User: The target is an acetyltransferase family protein from Planococcaceae.

Target sequence: MNIQIEKSTNAKVIHKIMMKAYEEYAHDAAPSSALSETVSSIKEALLNGQEALVGTIAGQPIACVRYKIHDNGLQFFRMSVLPTMQGLGIAKQLINELEQIARTANLNTIYCRVRVSVLRNLQLYQSKGYSIYDQETVMTDEGVPIEVVSMKKIIAPLT

Starting minibinder: SEFARRLRAIFEEWQTRPHPTSKERAAIRERVKQIVLDDRAARGLPEVSDKQIFRETSAPLRKLYQLLGWLAFDA

Backbone model:
Amino acid sequence: MNIQIEKSTNAKVIHKIMMKAYEEYAHDAAPSSALSETVSSIKEALLNGQEALVGTIAGQPIACVRYKIHDNGLQFFRMSVLPTMQGLGIAKQLINELEQIARTANLNTIYCRVRVSVLRNLQLYQSKGYSIYDQETVMTDEGVPIEVVSMKKIIAPLT
Amino acid sequence: SEFARRLRAIFEEWQTRPHPTSKERAAIRERVKQIVLDDRAARGLPEVSDKQIFRETSAPLRKLYQLLGWLAFDA
């Protein structure tokens, strides 16, 4: 699958992809907090140091991921692939691009956090060499406990 | 406002640091709770139950976590 991945500040496009990708969680006992975000909240986040990648095929935005760079690492979140485009390795291509960004910026580590109940995402990141280094129970706004793991991958910098 | 300024200070402290441990997150939660309590006192509002303070702490804490990218339990 030939996907063009570029940095984007288009909060409207990012929100639209994220909402469509996360719709599958809308009826969970503890729905994803991604579903509570707005175009305005994403715009504010981008103004306050968050960044995003958008993937397009034939000019159509079909995937995105948000990230933030801190002292020695890159944290990514809200990995989003349109449901009709899932299972095609697009998330892995976004991860590859995030790792390239980290290498270019001489960062040591890439981080993410995953709900334990979402086994496909846990397995995806493990297949990319991410390892669990912390686990905690988090109470959602609805008062439902969820198990969350923190994962990281050590990055070898470019030359 | 003083409320907004104190929340901004936590954001600025953490925007360049790696994702917090569970202990650090608990400490941040307590700081936000104290900011809420201080704001209520400054406005002359009565004491309320722990349950009400938890609810009132949730919104500013959620906003802080969104800006810092920490709501990503679903990467």
């Amino acid at each position: 699958m030939n996907i063009q991945i570029e940095k984007s500040t288009n909060a409207k496009v990012i929100h639209k992809i994220m909402m469509k990708a996360y719709e599958e969680y809308a009826h969970d006992a503890a729905p994803s907090s991604a579903l509570s975000e707005t175009v305005s909240s994403i715009k504010e986040a981008l103004l306050n140091g968050q960044e995003a990648l958008v993937g397009t095929i034939a000019g159509q935005p079909i995937a995105c991921v948000r990230y933030k760079i801190h002292d020695n690492g890159l944290q990514f979140f809200r990995m989003s692939v349109l449901p009709t485009m899932q299972g095609l390795g697009i998330a892995k291509q976004l991860i590859n691009e995030l790792e390239q960004i980290a290498r270019t910026a001489n960062l040591n580590t890439i981080y993410c956090r995953v709900r334990v109940s979402v086994l496909r995402n846990l397995q995806l990141y493990q297949s990319k060499g991410y390892s669990i280094y912390d686990q905690e129970t988090v109470m959602t706004d609805e008062g439902v406990p969820i198990e969350v793991v923190s994962m990281k991958k050590i990055i070898a910098p470019l030359t | 406002s003083e409320f907004a300024r104190r929340l901004r200070a936590i954001f600025e402290e953490w925007q360049t640091r790696p994702h917090p441990t569970s202990k650090e997150r608990a400490a941040i939660r307590e700081r936000v709770k104290q900011i809420v309590l201080d704001d209520r006192a400054a406005r002359g509002l009565p004491e309320v139950s722990d349950k009400q303070i938890f609810r009132e702490t949730s919104a500013p804490l959620r906003k802080l976590y969104q800006l810092l990218g920490w709501l990503a339990f679903d990467a």

Expert: All structures and effects on binding here are computed rather than measured, so they may be mistaken.

User: What does R8E+K63E+A75V do?

Expert: This mutant is predicted to bind more weakly, so the starting design remains the template. In the template, binder Arg8 hydrogen-bonds to target Asn48, Lys63 forms a salt bridge with target Glu44, and Ala75 fits against target Phe76, Cys112 and Tyr125. The mutant cannot be placed reliably, so its contacts are unknown. Charge repulsion or crowding by valine could contribute, but the changes cannot be judged separately.

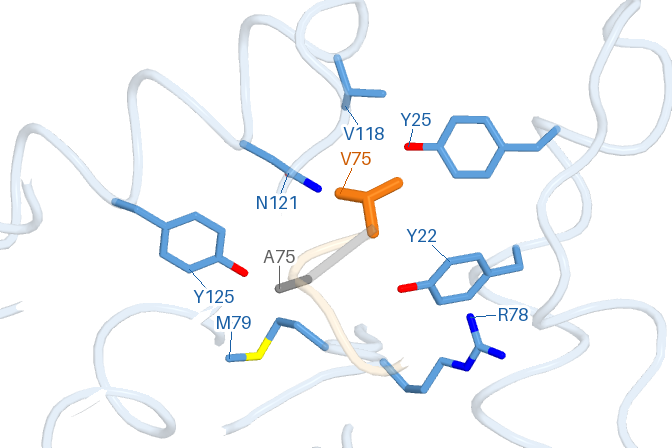
A75V, overlaid on the template's pose, with the old side chain gray, the new one orange, and target residues including Tyr22 and Tyr125 blue. Only one of the repeated predictions is pictured each time, with dashes for its possible hydrogen bonds; the text goes by what most predictions agree on, which may be fewer bonds.

User: And D74S?

Expert: Predicted binding is about the same. Aspartate pairs with target Arg78 and hydrogen-bonds to Ser32, while serine only grazes the target. The contacts do not explain why that loss costs so little. The template keeps Asp74.

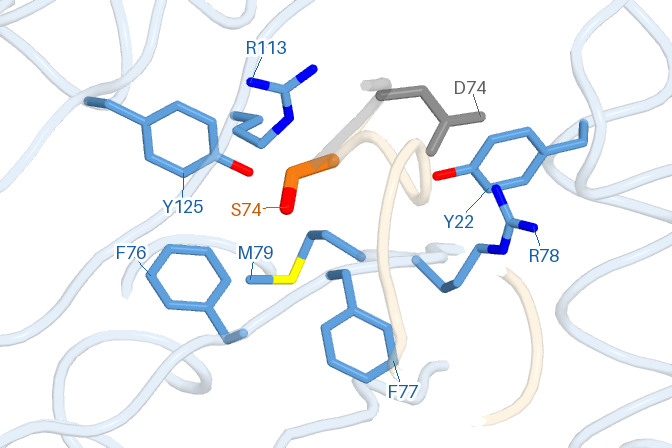
D74S near target Tyr22, Phe77 and Arg78.

User: What about H19P?

Expert: The modelled interface improves, and H19P enters the template. Histidine in this binder loop touches target Gln75 and hydrogen-bonds to Arg113, whereas proline rests against target His70, Gln75 and Tyr111. Nearby, binder Ser22 gains hydrogen bonds to target Asp134. The compact, rigid ring may both fit this patch and position the start of the second helix.

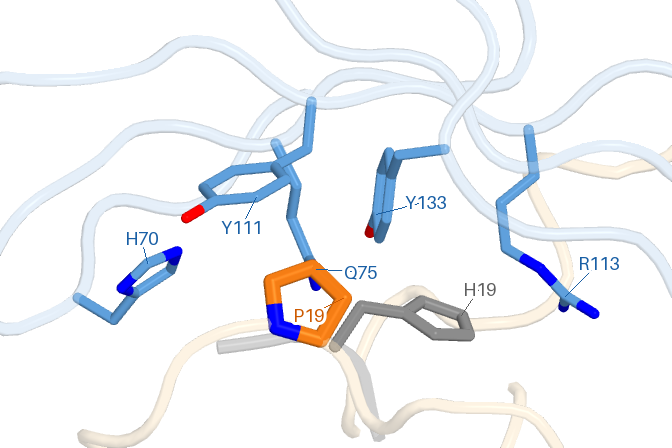
H19P among target His70, Gln75, Tyr111 and Arg113.

User: How does A72Y fare?

Expert: It leaves predicted binding essentially unchanged, so Ala72 stays. Alanine in the binder's tail touches target Phe77, while tyrosine reaches target Arg113, Val138, Ile146 and Val148. Covering this largely hydrophobic patch brings no evident benefit.

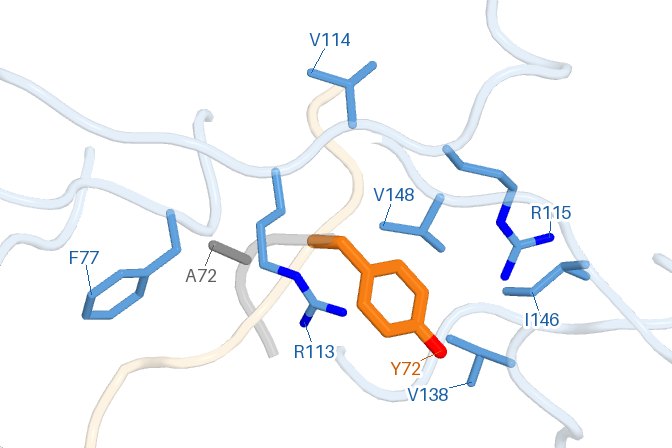
A72Y with target Phe77, Val138, Ile146 and Val148.

User: What happens with T16N+S58N+A75Q?

Expert: The mutant is predicted to bind more tightly, and all three changes carry forward. Binder Asn16 keeps threonine's backbone hydrogen bond to target Asp71. On the third helix, Asn58 packs against and hydrogen-bonds to target Asp141, which the shorter serine scarcely reaches. Binder Gln75 makes a backbone hydrogen bond to target Tyr22, only brushed by alanine in the preceding template. The Asp141 contact is a plausible contributor, but no mutant isolates it.

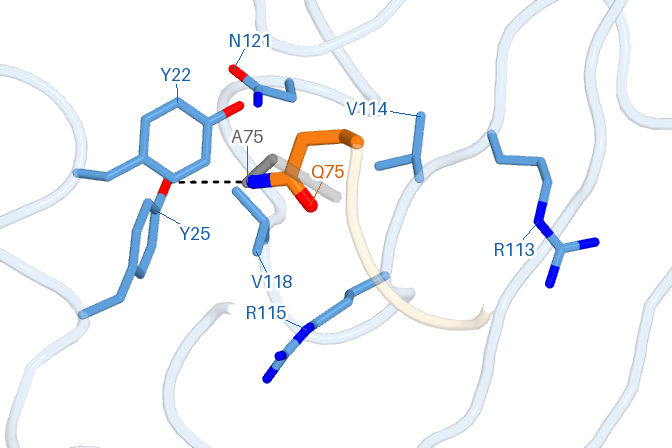
A75Q near target Tyr22 and Tyr25, with the old binder overlaid on the new pose.

User: And Q75R?

Expert: The modelled interface holds steady, and the template keeps glutamine. Arginine trades the backbone hydrogen bond to target Tyr22 for packing against Tyr22 and Tyr25. It also approaches target Arg120, whose like charge may offset any gain.

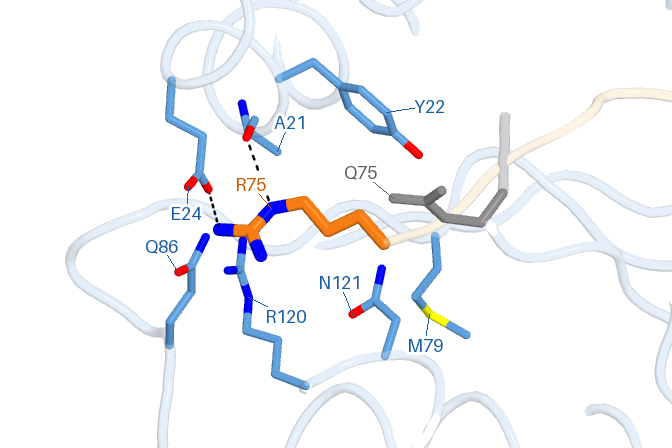
Q75R near target Tyr22 and Arg120, with the old binder overlaid on the new pose.

User: What does W70T do?

Expert: It improves the modelled interface and joins the template. Tryptophan lies against target Gln75, whereas threonine hardly meets that residue or Arg113. Elsewhere, binder Pro19 regains contact with target His70, and binder Arg25 loses its salt bridge to target Glu136. These contacts give no clear explanation, though removing a bulky ring may let neighbouring segments settle.

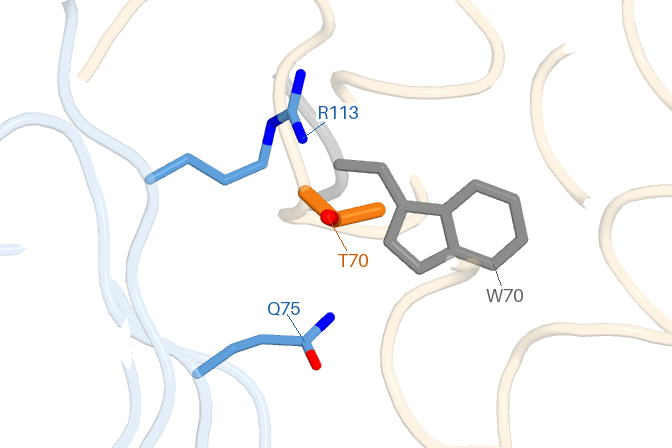
W70T beside target Gln75 and Arg113.

User: How about L71D?

Expert: Predicted binding hardly moves, so Leu71 stays. Leucine packs against target Phe77 and Arg78, while aspartate hydrogen-bonds to target Ser33 and forms a salt bridge with Arg78. Polar contacts seem to compensate for the lost packing.

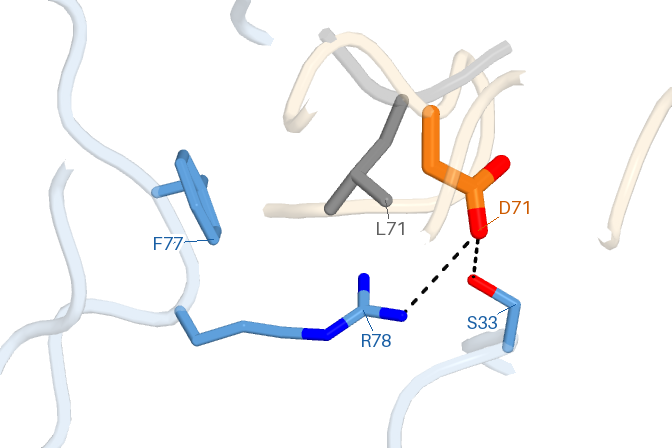
L71D with target Ser33, Phe77 and Arg78.

User: And P19K?

Expert: This mutant is predicted to bind much more weakly and is set aside. Proline's packing against target His70, Gln75 and Tyr111 disappears. Lysine forms salt bridges with target Asp134 and Glu136 but lies against the positive Arg113. The binder shifts, and its Ser22 loses the hydrogen bonds to Asp134. The new charge pairs apparently cannot replace the original fit.

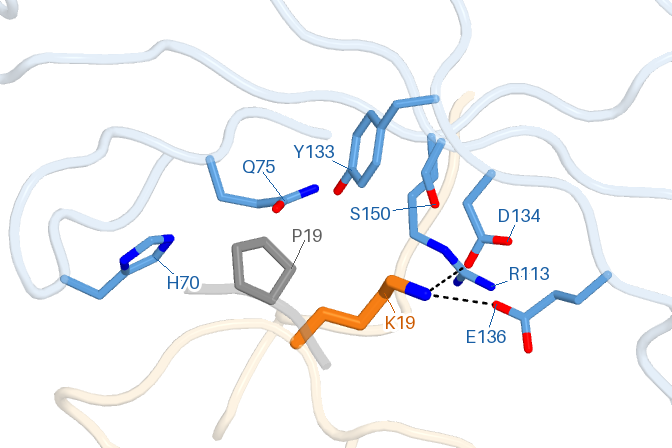
P19K near target Arg113, Asp134 and Glu136.

User: What comes of Q15R+L71D+F73D?

Expert: The modelled interface is about as good as before, and the template stands. Binder Arg15 hydrogen-bonds to target Asn48 and Lys68, where glutamine makes little contact. Asp71 again exchanges packing for bonds to target Ser33 and Arg78. Asp73 gives up phenylalanine's contact with target Val138 and Ile146 for hydrogen bonds to Ser32 and Ser33 and a salt bridge with Arg115. Gains and losses may cancel.

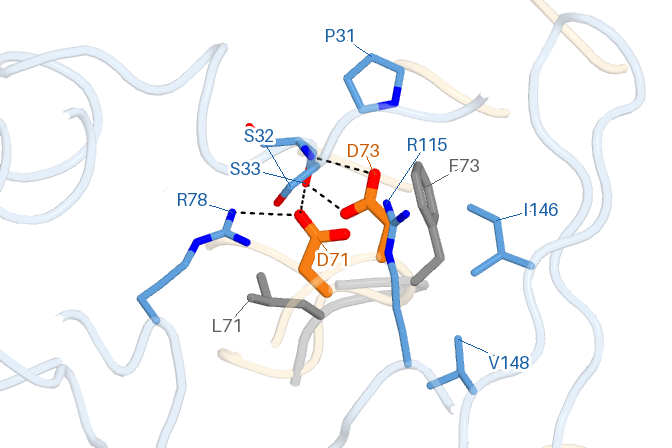
F73D and L71D with target Ser32, Ser33, Arg78 and Arg115.

User: What about P19L?

Expert: The modelled interface deteriorates sharply, so Pro19 stays. Leucine keeps contact with target Gln75 but misses His70 and Tyr111. Hydrophobicity alone seems insufficient here, which points to proline's shape or its restraint on the backbone.

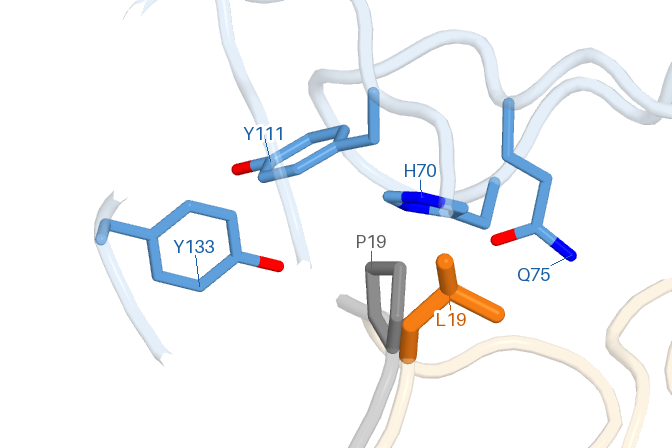
P19L among target His70, Gln75 and Tyr111.

User: How does Q66R fare?

Expert: It is predicted to bind about as tightly as the template, which keeps Gln66. Both residues touch target Glu37 and make a backbone hydrogen bond to Gln50. Arginine adds a salt bridge to target Glu44, perhaps of little value because binder Lys63 already pairs with it.

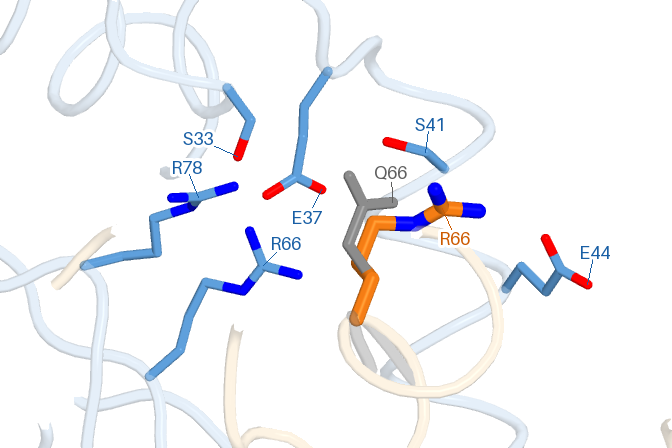
Q66R near target Glu37 and Glu44.

User: And A72P+F73D+Q75A?

Expert: Predicted binding stays level, and none of these changes is kept. Binder Pro72 touches target Val138 but loses alanine's backbone hydrogen bond to Arg113. Asp73 leaves the hydrophobic patch for target Ser32, Ser33, Arg78 and Arg115. Ala75 loses glutamine's backbone bonds but gains one to target Asn121 and packs against Tyr22, Tyr25 and Val118. The tail appears to have several comparable arrangements.

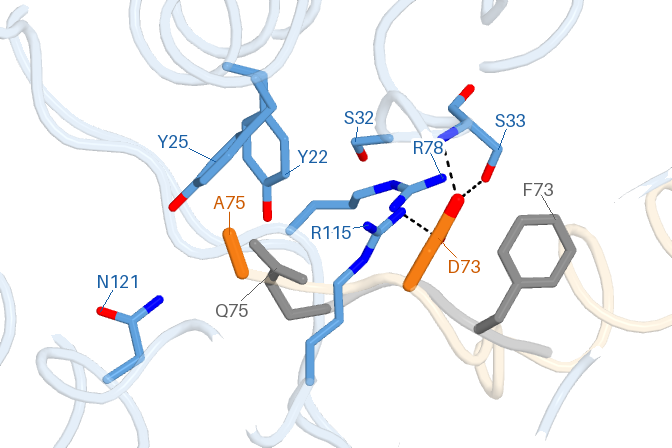
Q75A and F73D near target Tyr22, Ser33 and Arg115, with the old binder overlaid on the new pose.

User: What does P19I+Q66H+F73Q do?

Expert: The mutant is predicted to bind far more weakly, leaving the template as it is. Binder Ile19 retains target Gln75 and Tyr111 but loses His70. His66 adds hydrogen bonds to target Glu37 and Ser41. Gln73 keeps the backbone bond to target Arg115 but loses the packing against Val138 and Ile146. Given the other mutants at position 19, losing proline is the likeliest cause, though it is not isolated here.

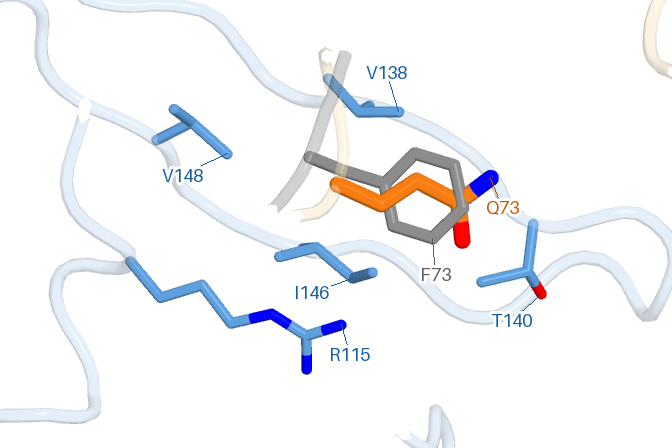
F73Q with target Arg115, Val138 and Ile146.

User: What about S22R?

Expert: The modelled interface deteriorates greatly, and Ser22 stays. Serine hydrogen-bonds to target Asp134 through both backbone and side chain and rests against Glu136, while arginine merely skims Glu136. Binder Pro19 also loses target Tyr111, and binder Phe54 loses target Met139. A positive charge might seem suited to this acidic patch, but arginine is probably too long for such a close approach.

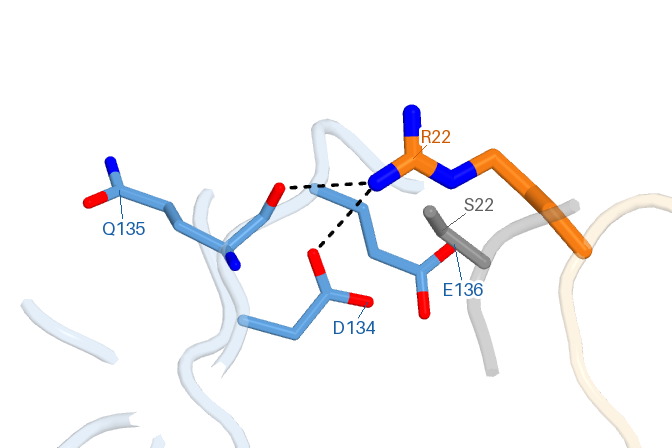
S22R beside target Asp134, Gln135 and Glu136.

User: And Q75M?

Expert: There is no appreciable difference in predicted binding, so glutamine remains. Methionine replaces backbone hydrogen bonds to target Tyr22 and Arg78 with packing against Tyr25, Arg115 and Val118. The binder's terminal position seems to accept quite different chemistries.

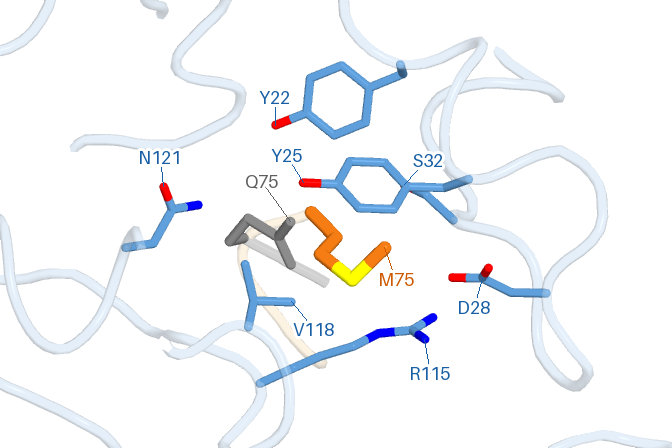
Q75M near target Tyr25, Arg115 and Val118.

User: How does P18N+S22T+L68W fare?

Expert: It is predicted to bind more weakly and is not adopted. Binder Asn18 keeps proline's contact with target His70 and adds a hydrogen bond. Thr22 preserves serine's contacts and adds a bond to the backbone of target Gln135. Trp68, however, loses leucine's backbone bond to target Gln75 and makes little contact. Binder Arg8 and Pro19 also lose target Asn48 and Gln75, respectively. A looser loop or added bulk could be responsible, but no single change can be blamed.

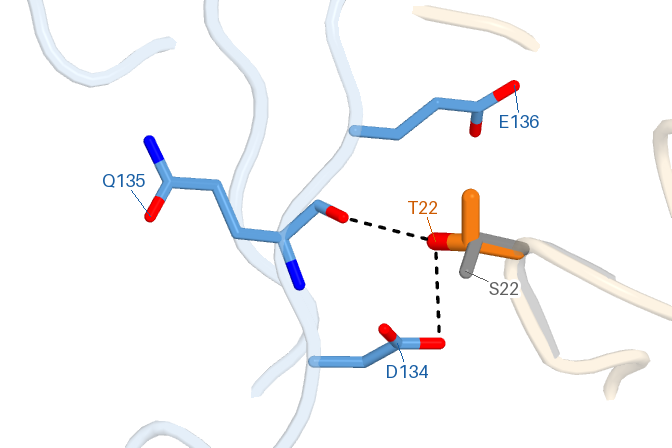
S22T beside target Asp134, Gln135 and Glu136.

User: Which design is best overall?

Expert: The template carrying T16N+H19P+S58N+W70T+A75Q, which is predicted to bind far more tightly than the start.

Its sequence: SEFARRLRAIFEEWQNRPPPTSKERAAIRERVKQIVLDDRAARGLPEVSDKQIFRETNAPLRKLYQLLGTLAFDQ

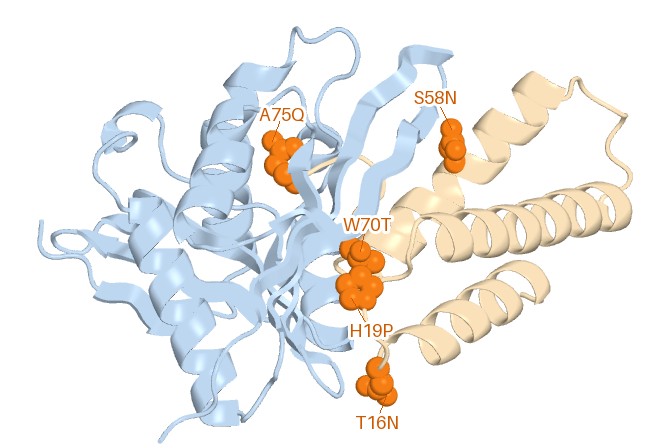
The final complex, with the target pale blue, the binder pale orange, and side chains that differ from the start as orange spheres.

User: What does this target want from a binder?

Expert: The predictions most clearly favor proline at binder position 19, against target His70, Gln75 and Tyr111, and a small hydrogen-bonding serine at 22, against target Asp134.

The favored design also meets target Asp141 with Asn58 and Arg62, target Glu44 with Lys63, and target Asn48 with Arg8, although their individual contributions are unresolved. At binder position 70, the predictions prefer threonine to tryptophan. The binder's tail, from 71 to 75, is more permissive, accepting either hydrophobic packing or polar contacts around target Ser33, Arg78 and Arg115.

The predictions argue against replacing Pro19, putting a long side chain at 22 and, less certainly, reversing the charges at 8 and 63. They give little reason to add salt bridges for their own sake, especially at the expense of a close fit.